Tuning a minibinder against a DUF2867 protein

The target was a DUF2867 domain-containing protein, and the sequence used may be a single domain of it. The binding site consisted mostly of helices, with neighbouring loops and a little strand, and mixed aromatic and aliphatic side chains with several arginines.

The target sequence: MAVEFPEGARLIRAALDRPDYQDAYAMELRPGMPRDPAAWTGVLRDAFPIAARRDGEVLMDVSTAGLDAWASIVVDDTYVILCSSVKTHAWRSRLYWGVVKRVHPFMARLMLARTHRNLDHAARKTG

The starting minibinder, 63 residues in three helices: MSEEELEELLEELMEEYMEEVLEELKEEGIDEDSPEYAKIIKEAADSLKILKVYIYFLKQSSN

All structures and changes in binding described here were predicted by computation, and none was measured. A script chose the swaps, making each candidate from the best design so far.

The first candidate, E7I in helix 1, was expected to make little difference to binding. Neither the glutamate nor the isoleucine held a steady contact with the target, so the added hydrophobic surface apparently had no partner.

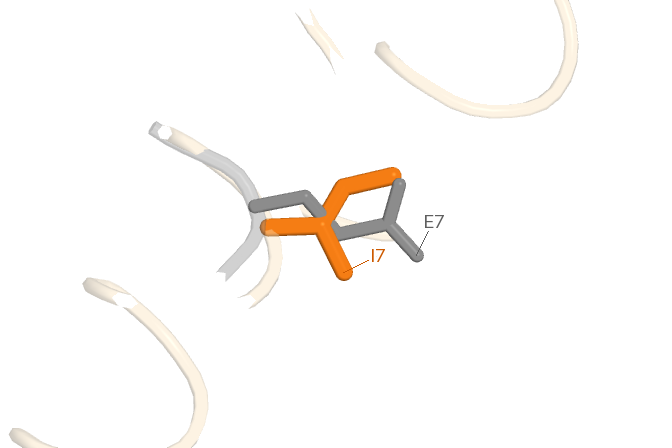
The E7I swap, with the old side chain gray and the new one orange; target residues, blue in other close-ups, are too distant to appear. In every panel, a dashed line is a polar contact in that particular model; only those that persist from model to model count as bonds in the text.

Pairing L6Y in helix 1 with F57N in helix 3 was expected to hurt badly. The binder's L6 had rested on target M107, while its F57 lay across target V43, M107, L110, M111 and R114. Afterwards the binder could not be placed reliably. A small, polar asparagine is probably a poor substitute for that broad ring, though the bulkier tyrosine may share the blame.

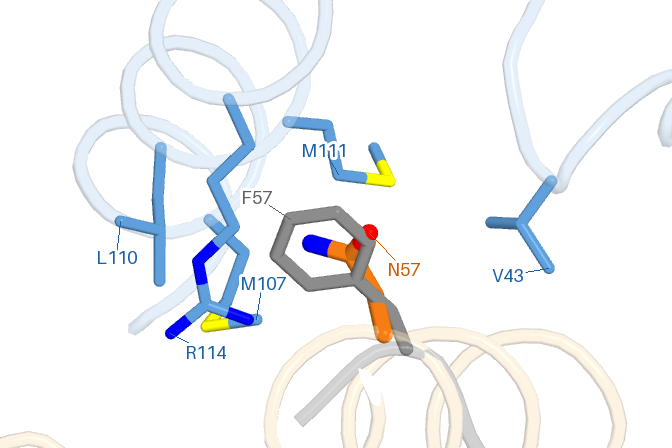
F57N beside target V43, M107, L110, M111 and R114.

L58D, in helix 3, was also expected to hurt severely. The leucine had sat against target M107, and with aspartate no convincing bound arrangement emerged. Pressing a charge against a greasy methionine probably meant giving up water for nothing in return.

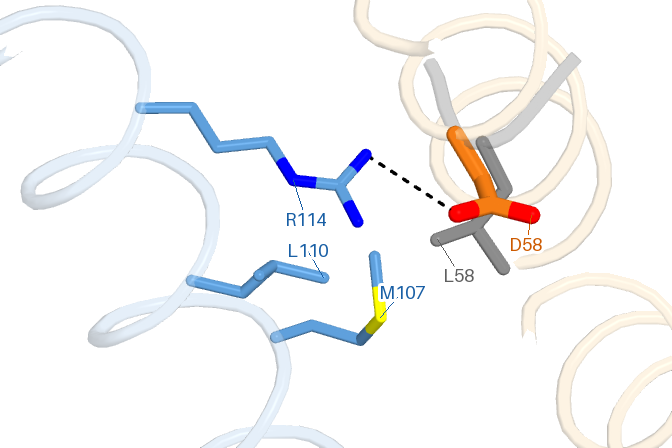
L58D near target M107, L110 and R114.

The next candidate combined L51V and Y54I in helix 3, and a large loss of binding was predicted. Binder L51 had touched target Y96 and V100, while binder Y54 nestled among target V103, H104, M107 and M111 and hydrogen-bonded to H104. The new complex was too uncertain to read. Both replacements were hydrophobic, which suggests that reach, shape or the hydroxyl mattered too, but neither swap was tested alone.

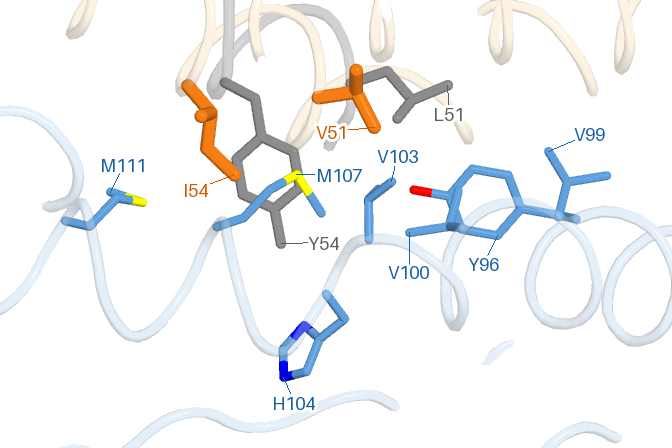
L51V and Y54I with target Y96, V100, V103, H104, M107 and M111.

Y17R in helix 1 and Y54E in helix 3 were together expected to hurt greatly. Binder Y17 had leaned on target L95 and Y96, so both swaps put charges where rings had met largely nonpolar surface. That mismatch may explain why the binder again had no dependable placement.

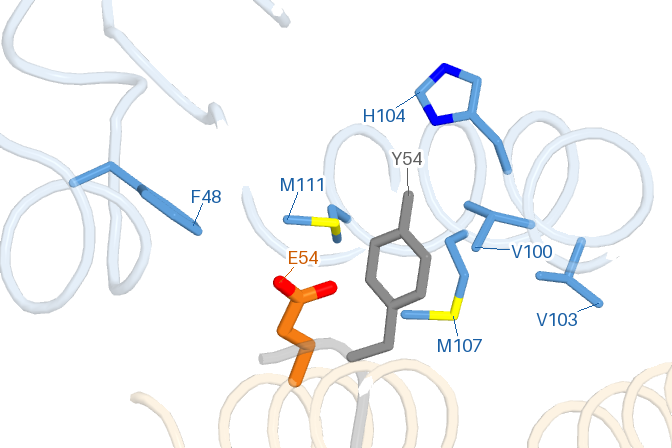
Y54E among target F48, V100, V103, H104, M107 and M111.

With E3T, early in helix 1, predicted binding hardly moved. The glutamate's salt bridge to target R114 disappeared and threonine formed nothing steady in its place, suggesting that this charge pair contributed little. The starting sequence remained the best design so far.

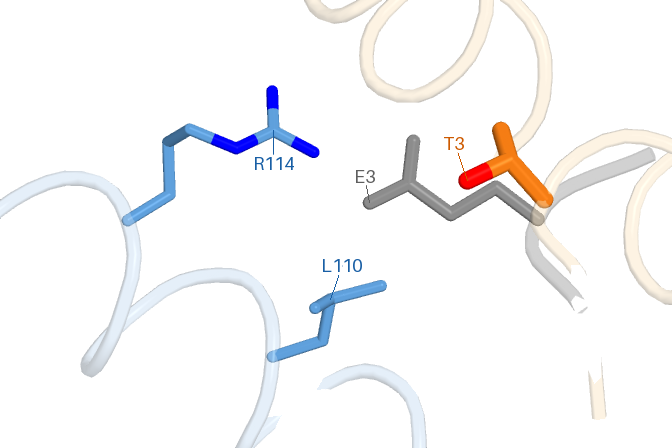
E3T alongside target L110 and R114.

E28R, at the other end of helix 1, was expected to help. The glutamate had only grazed target R92, whereas the arginine lay against target W91, plausibly because its flat, positive tip suits an aromatic face. Binder I40 also reached W91 and binder E43 gained a salt bridge to R92, although binder Y54 lost its packing against target H104. The swap was carried forward.

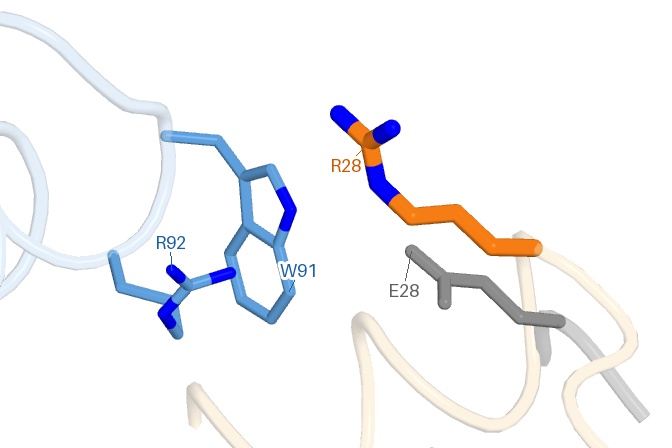
E28R next to target W91 and R92.

A candidate carrying F57Y and Q60H, both in helix 3, was expected neither to help nor to hurt. The tyrosine kept target V43, M111 and R114, let go of M107 and L110, and hydrogen-bonded to the backbone of M111. The histidine lost the glutamine's faint touch on target V43. Keeping a ring at binder position 57 seemed sufficient, but neither swap was adopted.

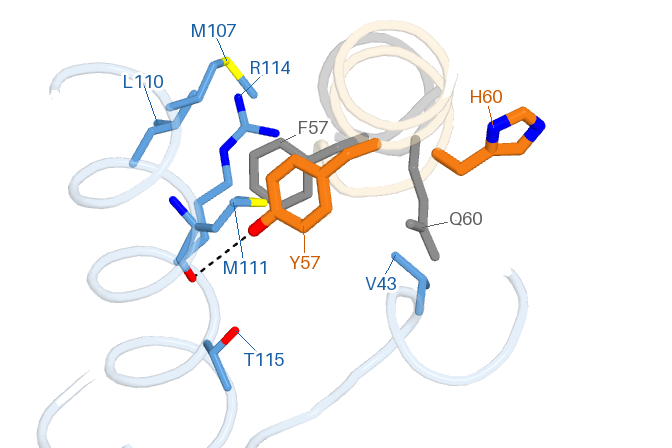
F57Y and Q60H with target V43, M107, L110, M111, R114 and T115.

S61N, near the end of helix 3, left predicted binding about level. The serine had touched and hydrogen-bonded to target R114, while asparagine made no lasting contact. Here was another polar link to that arginine that looked dispensable.

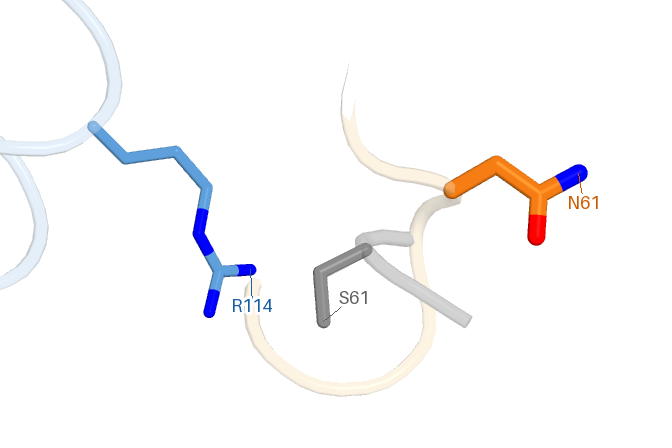
S61N beside target R114.

L48M, in the loop between helices 2 and 3, was expected to help a great deal. Leucine had scarcely reached target Y96, but methionine settled against it and made a backbone hydrogen bond to it. Binder L51 gained a backbone hydrogen bond to Y96 as binder S47 lost one. Binder I50 also met target V62, and binder Y54 regained its packing on target H104. The flexible, unbranched methionine may have let the whole turn sit more snugly. This became the best design so far.

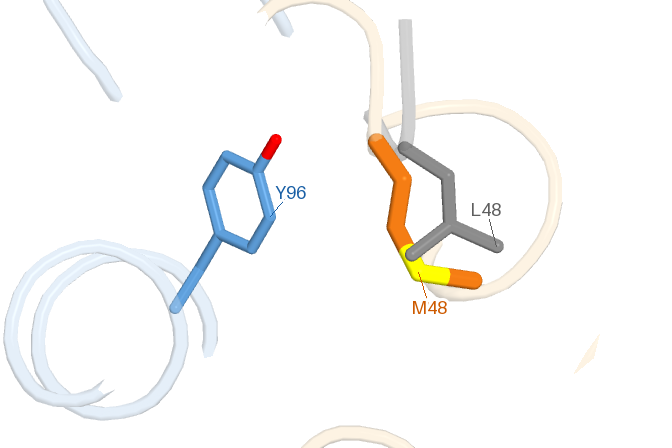
L48M with target Y96.

R28Y revisited helix 1 and was expected to hurt substantially. Unlike arginine, tyrosine only brushed target W91. Binder V21 and I40 lost that tryptophan too, and binder E43 came away from target A65. Pairing two aromatics can sound attractive, but arginine's reach and positive charge apparently fitted here better than either a rigid ring or an acid. The arginine stayed.

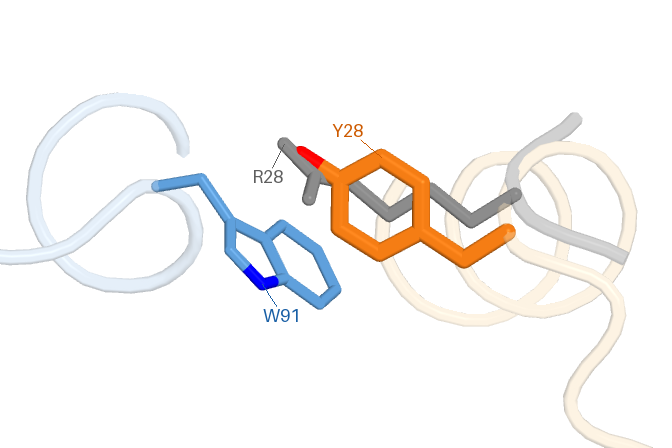
R28Y with target W91.

Making K49P and Y56K together in helix 3 brought no clear predicted change. Proline kept the original lysine's contact with target F48 and added T64 and Y96. At binder position 56, tyrosine had touched target V43 and hydrogen-bonded to D46, while the new lysine merely skimmed D46. Gains and losses may have cancelled, or both may have been small. Neither swap was kept.

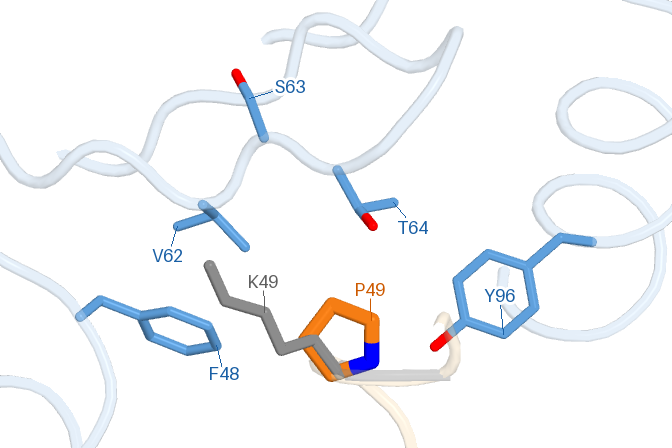
K49P near target F48, V62, S63, T64 and Y96.

The combination of L9Y in helix 1 and V53A in helix 3 was expected to help. Tyrosine rested on target V103, which the leucine had been only grazing, and alanine preserved valine's contact with target F48. Nearby, binder S47 and K49 gained hydrogen bonds to target T64 and D61 respectively, while binder F57 slipped off target M107 and L110. The larger ring may have filled a gap, or the smaller alanine may have let helix 3 resettle. Their effects could not be separated, and both were carried forward.

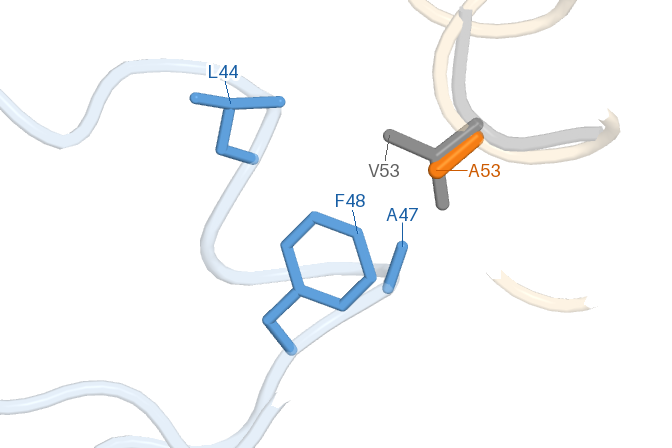
V53A facing target L44, A47 and F48.

I40V in helix 2, with K49W in helix 3, was expected to leave binding much as it was. Valine touched target W91 and R92 just as isoleucine had. The lysine had contacted target F48, V62 and T64 and hydrogen-bonded to the backbone of D61 and S63, whereas tryptophan made only glancing contact with F48, T64 and Y96. The contacts did not explain why that cost so little.

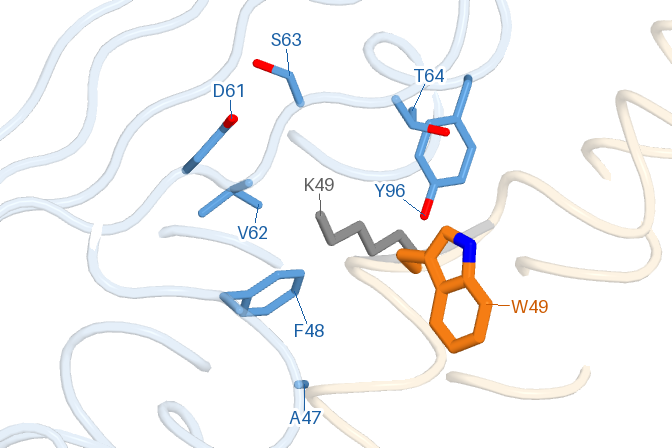
K49W with target F48, D61, V62, S63, T64 and Y96.

On its own, K49P was also predicted to be roughly neutral. Proline traded the lysine's hydrogen bonds and wider contacts for a seat against target T64 and Y96, and binder S47 lost its bond to T64. Proline is often comfortable at the start of a helix, which may be why helix 3 accepted it. The best design so far kept its lysine.

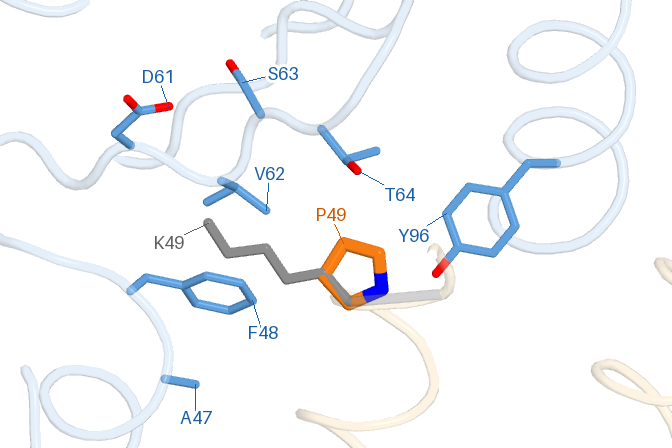
K49P beside target F48, D61, V62, S63, T64 and Y96.

Combining K49P with I55T, further along helix 3, was expected to have little effect either. Proline again lay against target T64 and Y96. Neither isoleucine nor threonine at binder position 55 engaged the target steadily, so that swap probably had little to disturb at the interface.

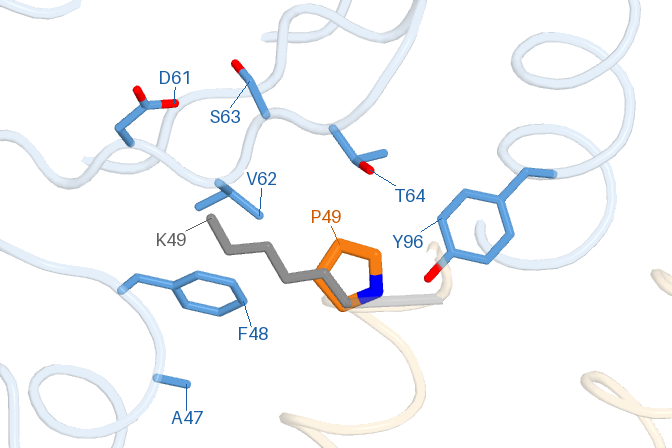
K49P in this paired candidate, with target F48, D61, V62, S63, T64 and Y96.

S61Q in helix 3 made no real difference to expected binding. Serine had been touching target R114, and the longer glutamine hydrogen-bonded to target N118 instead. A bond at the rim competes with water, which may explain why it brought no advantage. Serine was retained.

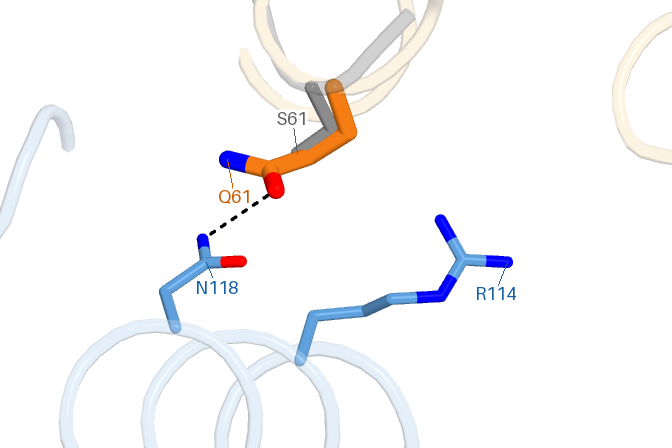
S61Q with target R114 and N118.

E20Y in helix 1 and L51Y in helix 3 were jointly expected to hurt a great deal. Binder Y20 lay against target L95 and V99, which the glutamate had hardly reached. Binder Y51 kept target V100 but lost the leucine's packing and backbone hydrogen bond with Y96. Binder M48 lost its hold on Y96 as well, although binder S47 picked it up. An oversized ring at position 51 may have unseated the turn, but the other swap could not be cleared of blame.

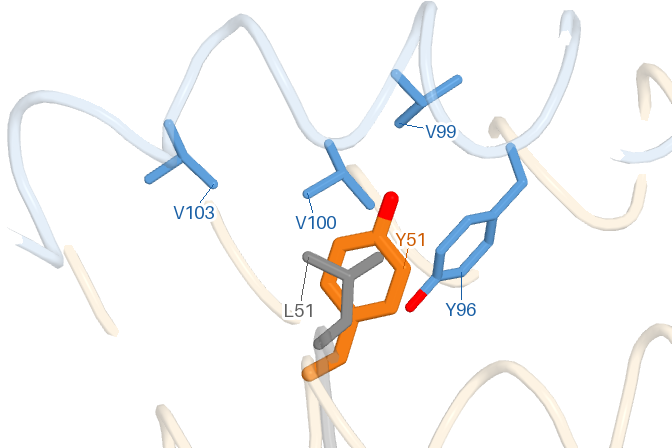
L51Y among target Y96, V99, V100 and V103.

The best design overall carried L9Y, E28R, L48M and V53A. It was predicted to bind far better than the start, and its interface was modelled with confidence.

The final sequence: MSEEELEEYLEELMEEYMEEVLEELKERGIDEDSPEYAKIIKEAADSMKILKAYIYFLKQSSN

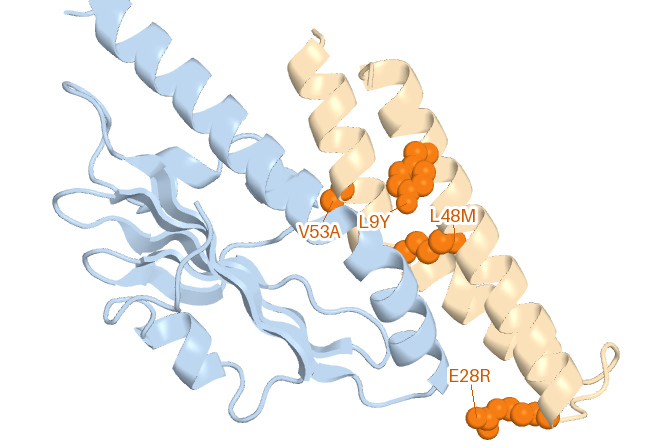
The whole final complex, with the target pale blue, the binder pale orange and the side chains changed by L9Y, E28R, L48M and V53A as orange spheres.

Taken together, the predictions favored a binder that covered the target's nonpolar helical surface with well-fitted side chains. On binder helix 3, that meant leucine at 51 and 58, tyrosine at 54 and an aromatic ring at 57, although only position 58 was tested alone. They also favored methionine at binder position 48, against target Y96, and arginine at binder position 28, against target W91. Tyrosine at binder position 9 and a small alanine at 53 were favored as a pair.

Binder positions 3, 7, 49 and 61 tolerated the swaps tried, and their salt bridges and hydrogen bonds, where present, seemed to count for little. The predictions argued against an acid at 58 or a tyrosine at 28. With the less direct evidence of paired swaps, they also argued against replacing the binder's rings at 17, 54 and 57 with charged or smaller side chains, and against resizing its leucine at 51, beside target Y96.